# Editing a minibinder against a vertebrate VHS domain-containing protein

The target is a vertebrate VHS domain-containing protein.

Target sequence: MAAPPDEASLESRVNKATNPLNRETDWDSIKAFCEQLGNEPEGPQLATRLLAHKIQSPQEWEAMQALMVLETCMKNCGKRFHNEVGKFRFLNELIKVVSPKYLGSRAPEPVKRKVLEMMYSWTVGLPEETKISDAYQMLKKQGIVKQDPALPDDTPLPPPPPRPKNAIFEDEEKSKMLSRLLNSTHPEDLRAANKLIKEMVQEVCVPRLRFSLLWTRKLTQDQFSLSIYLSVHM

Starting binder sequence: SEVTVEDLVDAAFEFADDDDLEVRVRQTEDGPVVFVRDSDGNQGVVRPSRDDDGNPVAEVKYYMAGADPDNATEDDYISREVPLN

All structures and effects described here are computed predictions, not measurements, and real binding may differ.

## Glutamate 22 to tryptophan

Q: With the starting design as the baseline, what does changing binder glutamate 22 to tryptophan do?

A: The edit is expected to reduce affinity. Glu22, on the first strand, has no stable contact with the target, so no lost interaction explains the result. The tryptophan variant cannot be placed reliably on the target and is set aside.

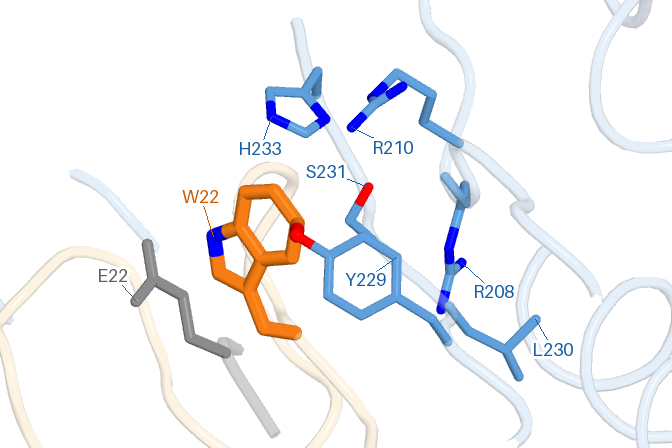
Glutamate 22 to tryptophan, with the old side chain gray, the new one orange, and target residues including Arg208, Arg210 and Tyr229 blue. Each close-up shows one of several predicted models, with close polar atoms joined by dashes; only those that persist from model to model count as bonds in the text.

## Methionine 64 to phenylalanine

Q: What follows from changing methionine 64 to phenylalanine in a binder loop?

A: Predicted affinity falls sharply. Met64 nestles against target Asn92, Ile95, Lys96 and Tyr102, whereas the variant has no dependable binding arrangement. A flexible chain may adapt to these neighbors in a way that a rigid ring cannot. Methionine stays.

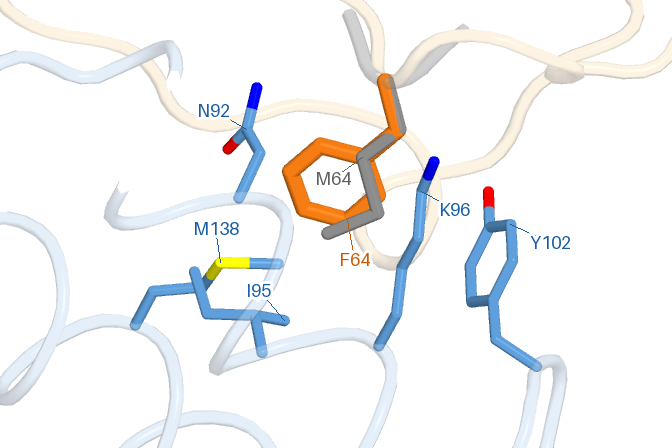
Methionine 64 to phenylalanine, overlaid on the baseline pose beside target Asn92, Ile95, Lys96 and Tyr102.

## Glutamate 22 to methionine

Q: How does the binder fare on changing glutamate 22 to methionine?

A: Affinity is expected to drop. Glu22 has no consistent partner, and the variant's placement is uncertain. Since both hydrophobic replacements fare worse, this strand position may prefer a charged or polar residue, although the contacts do not show why. Glutamate is retained.

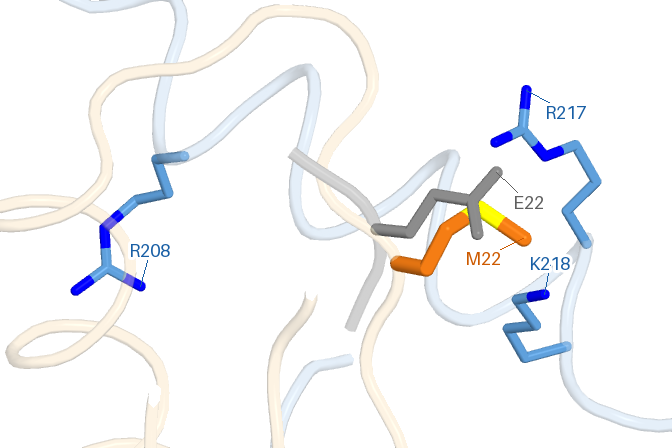
Glutamate 22 to methionine, with target Arg208, Arg217 and Lys218.

## Methionine 64 to threonine

Q: What is the effect of changing binder methionine 64 to threonine?

A: This is expected to reduce affinity greatly, and the baseline stands. No convincing complex emerges. Short, polar threonine probably cannot span the surface that methionine covers, from target Asn92 to Tyr102. Together with the phenylalanine result, this suggests that the site needs both reach and flexibility.

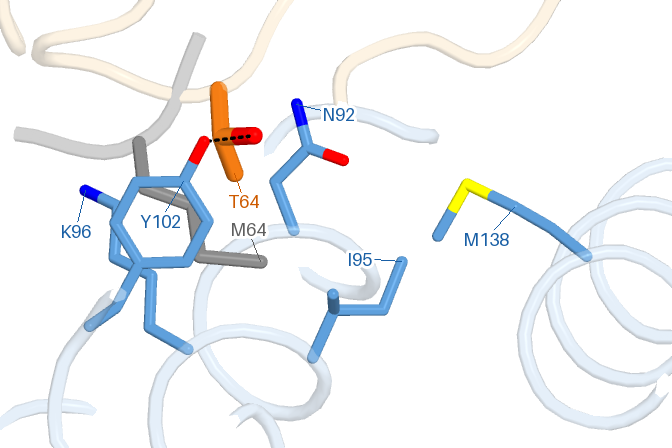
Methionine 64 to threonine, with target Asn92, Ile95, Lys96 and Tyr102.

## Arginine 26 to methionine

Q: On the binder's first strand, what comes of changing arginine 26 to methionine?

A: Weaker binding is predicted, so arginine stays. Arg26 makes no lasting contact with the target, and the variant's position is unresolved. The edit removes a positive charge, but the contacts offer no explanation for the decline.

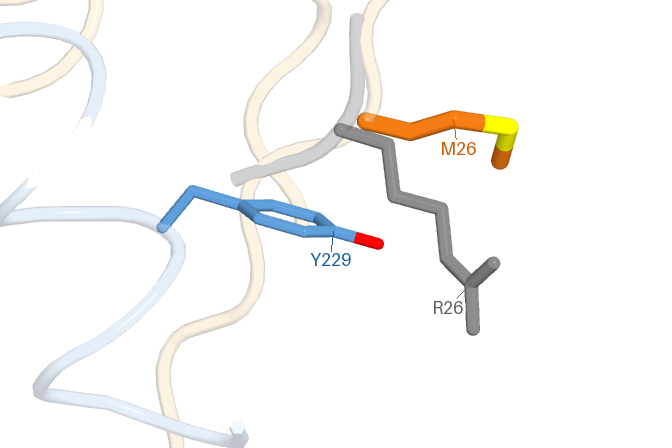
Arginine 26 to methionine, overlaid on the baseline pose with target Tyr229.

## Tyrosine 77 to methionine

Q: Does changing tyrosine 77 to methionine, on the binder's fifth strand, alter predicted affinity?

A: Yes, it is expected to reduce it. Tyr77 only grazes target Met138, yet the variant lacks a trustworthy pose. The ring might help position its binder neighbors Asp76 and Ile78, which both engage the target. The edit is dropped.

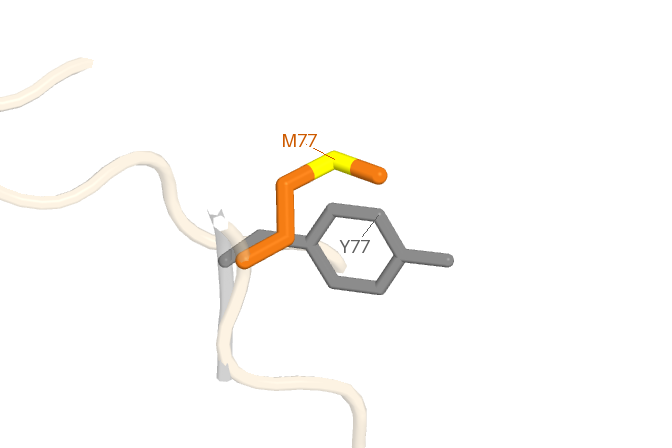
Tyrosine 77 to methionine, overlaid on the baseline pose, with no target residue near enough to draw.

## Valine 25 to phenylalanine

Q: What happens on changing binder valine 25 to phenylalanine?

A: The variant is expected to bind less tightly and is not kept. Val25, on the first strand, rests against target Ile228, while no clear docking arrangement is found with phenylalanine. Valine's compact, branched shape suits strands, and the ring may be too bulky here.

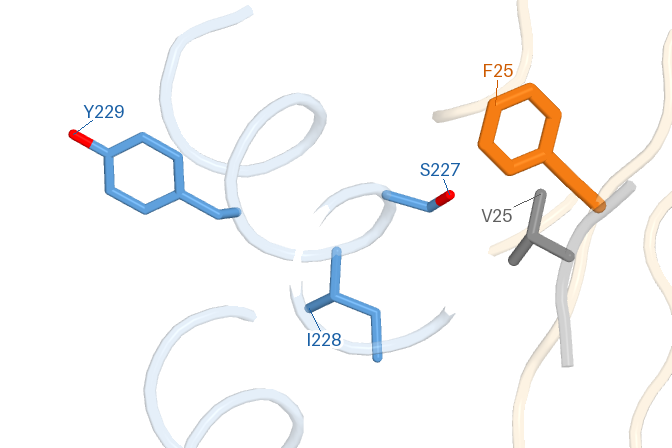
Valine 25 to phenylalanine, with target Ser227, Ile228 and Tyr229.

## Glutamate 6 to isoleucine

Q: In the binder's first helix, what does changing glutamate 6 to isoleucine do?

A: It is expected to reduce affinity, leaving the baseline unchanged. Glu6 merely brushes target Arg217, whereas Ile6 lies against target Phe169, Leu178 and Ser179. The binder moves, bringing its Val5 onto target Leu182 and its Val9 and Asp10 onto Phe169.

However, the backbone hydrogen bond from binder Glu14 to target Lys131 disappears, as do the packing of binder Asp17 against target Lys87 and the hydrogen bond from binder Ser39 to target Arg49. These losses may outweigh the added hydrophobic contact.

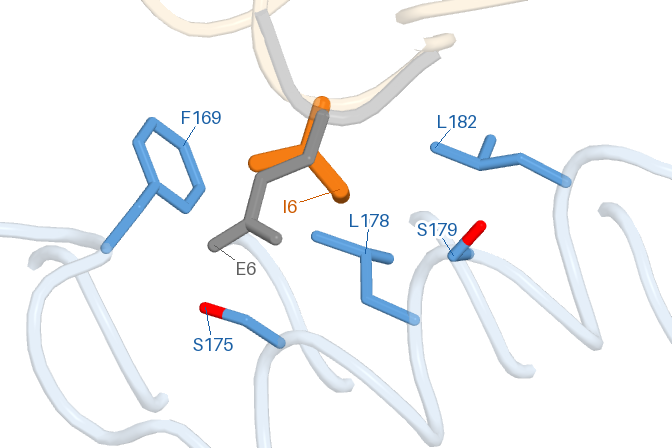
Glutamate 6 to isoleucine, with the old binder overlaid on the new pose near target Phe169, Leu178 and Ser179.

## Aspartate 75 to leucine

Q: How does changing aspartate 75 to leucine in a binder loop turn out?

A: The edit is expected to enhance affinity. Asp75 sits against target Gln142, and leucine keeps that contact while also reaching target Lys101. As the pose adjusts, binder Glu74 exchanges its backbone hydrogen bond to Gln142 for another hydrogen bond to the same residue.

Lysine and glutamine have hydrocarbon stems beneath their polar tips, which plausibly offer leucine a surface to cover. This variant becomes the baseline.

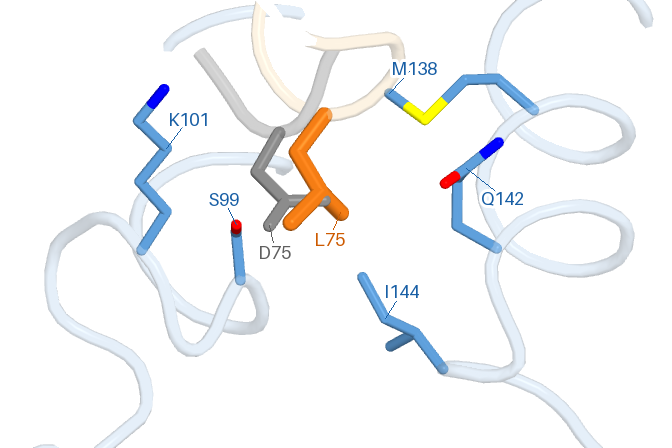
Aspartate 75 to leucine, with target Lys101, Met138, Gln142 and Ile144.

## Phenylalanine 13 to isoleucine

Q: With Leu75 in place, what results from changing binder phenylalanine 13 to isoleucine?

A: Tighter binding is predicted, and the edit is carried forward. Phe13, in the first helix, touches target Leu209 in the starting design but has no persistent partner in the current baseline. Ile13 meets target Leu230 in an altered pose, so the smaller hydrophobic side chain may be easier to accommodate.

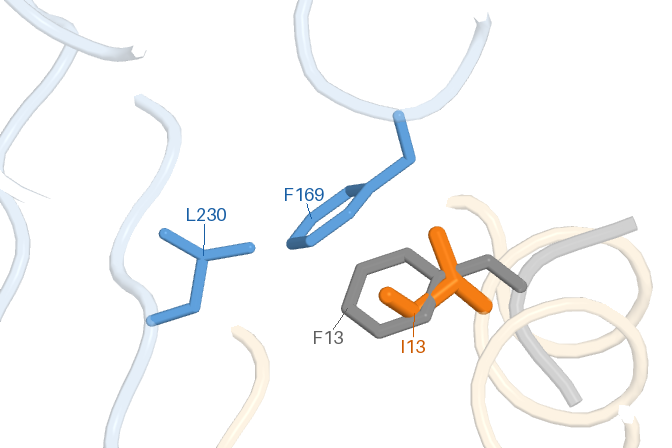
Phenylalanine 13 to isoleucine, with the old binder overlaid on the new pose near target Phe169 and Leu230.

## Tyrosine 63 to leucine

Q: On the binder's fourth strand, what does changing tyrosine 63 to leucine do?

A: A large reduction in affinity is expected. Tyr63 makes only glancing contact with target Asn92, too little to explain why the variant cannot be docked with confidence. The ring may support the binder's own structure between Tyr62 and Met64. Tyrosine stays.

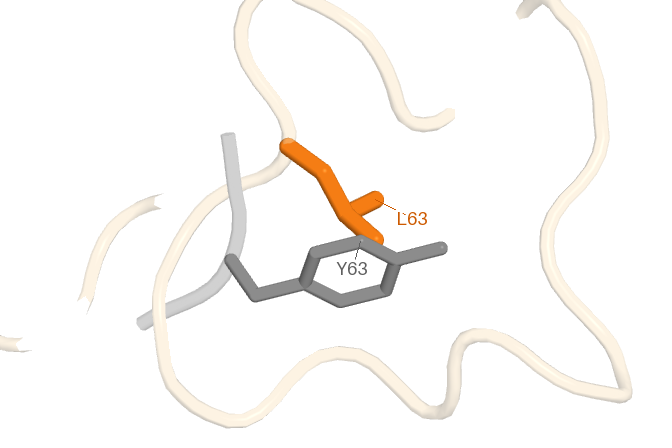
Tyrosine 63 to leucine, with no target residue close enough to show.

## Alanine 11 to valine

Q: What follows from changing alanine 11 to valine in the binder's first helix?

A: This is expected to enhance affinity. Neither side chain contacts the target consistently, and the pose moves at the cost of a salt bridge between binder Asp17 and target Lys87. The contacts therefore leave the gain unexplained, though valine might seat the helix better within the binder. Val11 joins Ile13 and Leu75 in the baseline.

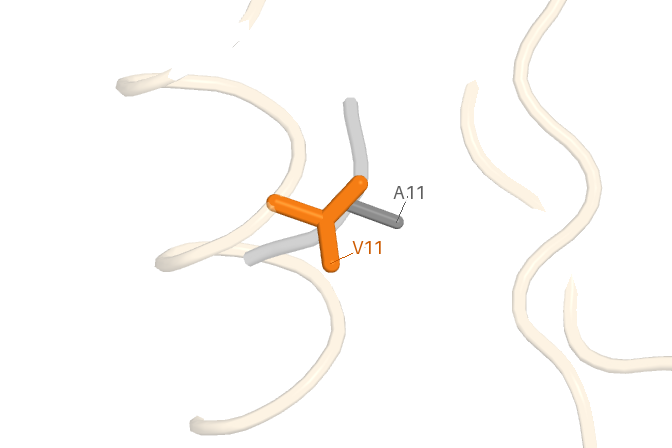
Alanine 11 to valine, with no target residue within drawing range.

## Leucine 75 to phenylalanine

Q: How does the binder respond to changing leucine 75 to phenylalanine?

A: Predicted affinity drops steeply, so leucine is kept. Phe75 still lies against target Lys101 and Gln142, but the binder shifts, and its Glu74 now touches Gln142 without the hydrogen bond. Hydrophobicity alone seems insufficient, and the larger ring may push the loop out of alignment.

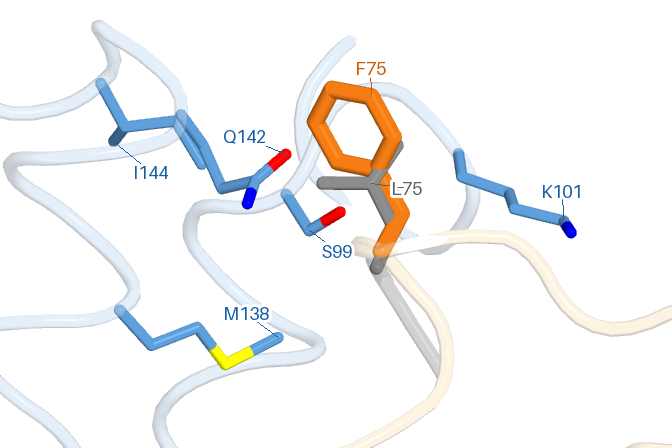
Leucine 75 to phenylalanine, with target Lys101, Met138, Gln142 and Ile144.

## Leucine 75 to glutamate

Q: What about changing binder leucine 75 to glutamate?

A: The edit is expected to reduce affinity greatly and is discarded. In a shifted pose, Glu75 keeps contact with target Lys101 but forms no salt bridge, and the packing against target Gln142 is lost. Both acidic residues trail leucine, suggesting that this site favors nonpolar packing despite the nearby positive charge.

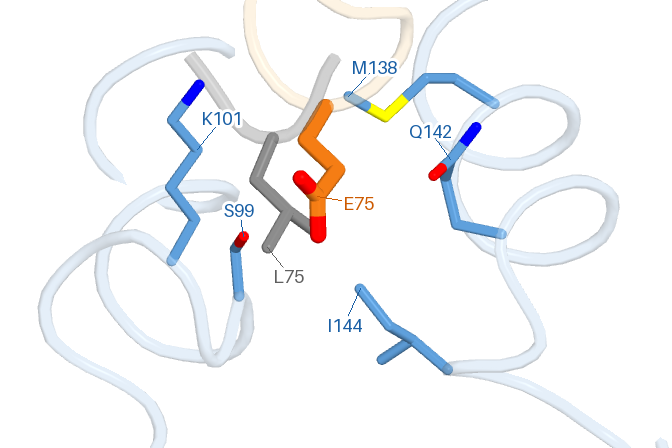
Leucine 75 to glutamate, with target Ser99, Lys101 and Gln142.

## Asparagine 42 to aspartate

Q: On the binder's third strand, what comes of changing asparagine 42 to aspartate?

A: Affinity is expected to decline. Both side chains hydrogen-bond to target Asn92, but the pose changes and aspartate puts a negative charge near target Glu93. Repulsion is a likely cause, since the two side chains are almost identical in shape. The baseline keeps the neutral amide.

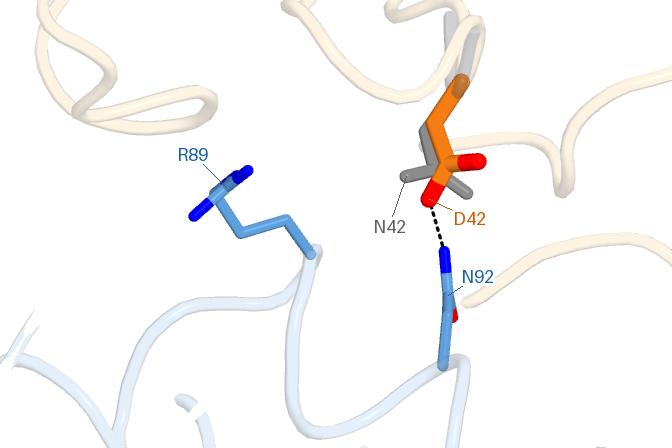
Asparagine 42 to aspartate, with target Arg89 and Asn92.

## Valine 5 to phenylalanine

Q: What is the effect of changing valine 5 to phenylalanine in the binder's first helix?

A: Predicted affinity stays about the same. Val5 touches target Leu182, and the ring extends this to target Phe169 and Leu178. The accompanying movement also brings binder Val11 against target Arg163. Extra contact here apparently offers little net benefit, and valine remains.

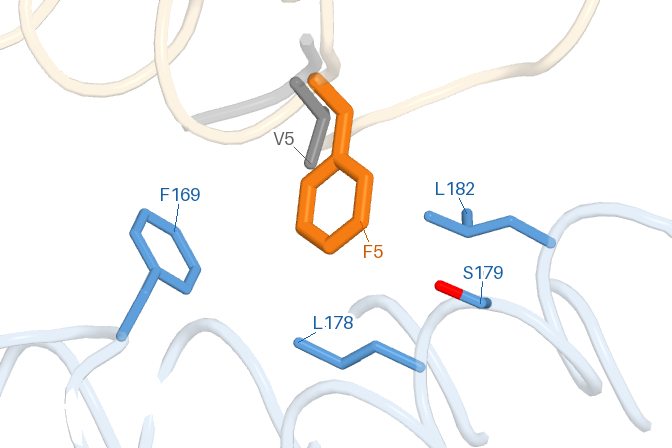
Valine 5 to phenylalanine, with the old binder overlaid on the new pose near target Phe169, Leu178 and Leu182.

## Glutamate 74 to tyrosine

Q: In a binder loop, what does changing glutamate 74 to tyrosine do?

A: Much weaker binding is expected, and the edit is not adopted. The hydrogen bond from Glu74 to target Gln142 gives way to packing and a backbone hydrogen bond, while the repositioned binder brings its Ile78 against target Met138. As with Phe75, losing the glutamate's bond accompanies a large decline, hinting that this bond or the associated loop geometry matters.

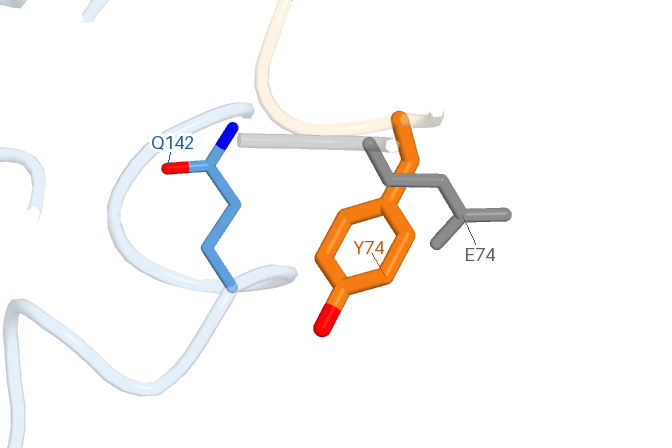
Glutamate 74 to tyrosine, with target Gln142.

## Glutamate 6 to aspartate

Q: How does changing binder glutamate 6 to aspartate turn out?

A: Affinity is expected to be essentially unchanged, so the baseline stands. Glu6 now rests on target Phe169, and the shorter aspartate gives up that contact. Meanwhile the pose shifts and binder Glu74 gains a salt bridge with target Lys141. The changes may offset each other, or both may matter little.

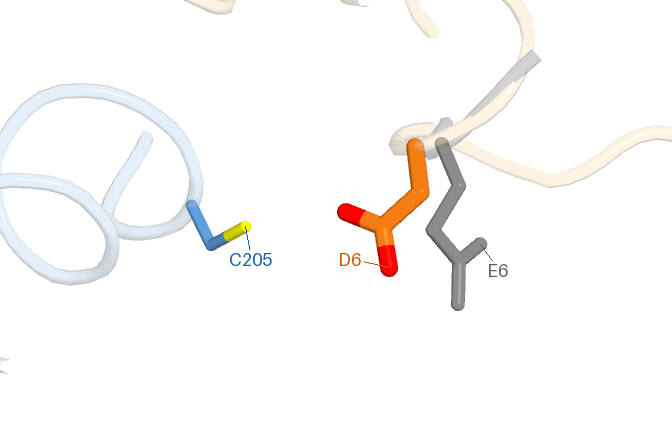
Glutamate 6 to aspartate, with the old binder overlaid on the new pose near target Cys205.

## The resulting design

The best design combines alanine 11 to valine, phenylalanine 13 to isoleucine and aspartate 75 to leucine. Together these edits are expected to enhance affinity greatly over the start, and the interface is predicted with confidence.

Final binder sequence: SEVTVEDLVDVAIEFADDDDLEVRVRQTEDGPVVFVRDSDGNQGVVRPSRDDDGNPVAEVKYYMAGADPDNATELDYISREVPLN

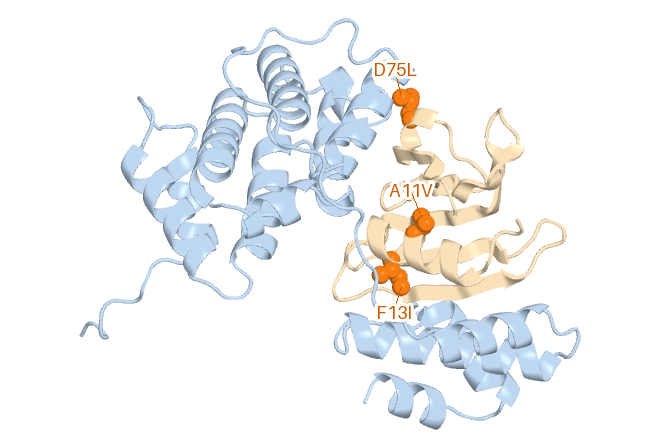
The final complex, with the target pale blue, the binder pale orange and the side chains that differ from the start as orange spheres.

## What this target wants from a binder

The predictions favor a hydrophobic center in which binder Phe15, Tyr62 and Ile78 meet target Phe88, and a long, flexible Met64 lies against target Ile95 and Tyr102. Around it, binder Asp18 and Asp40 pair with target Arg89, binder Asp76 with target Lys101, and binder Arg80 with target Asp134. Of these positions, only 64 is probed by edits.

Near target Gln142, the predictions favor a medium-sized aliphatic leucine at binder position 75 and a hydrogen-bonding glutamate at 74. They also prefer a neutral amide at 42 and branched hydrophobic residues at 11 and 13. Binder Ile13 ends up against target Ile168 and Val201, although its partners vary with the pose.

The modelled results argue against phenylalanine or threonine at binder position 64, phenylalanine or an acid at 75, and negative charge near target Glu93. They also favor keeping binder Glu22, Val25, Arg26, Tyr63 and Tyr77, however modest their contacts look. Added hydrophobic contact at positions 5 and 6 brings no predicted gain, and at 6 it comes with a loss.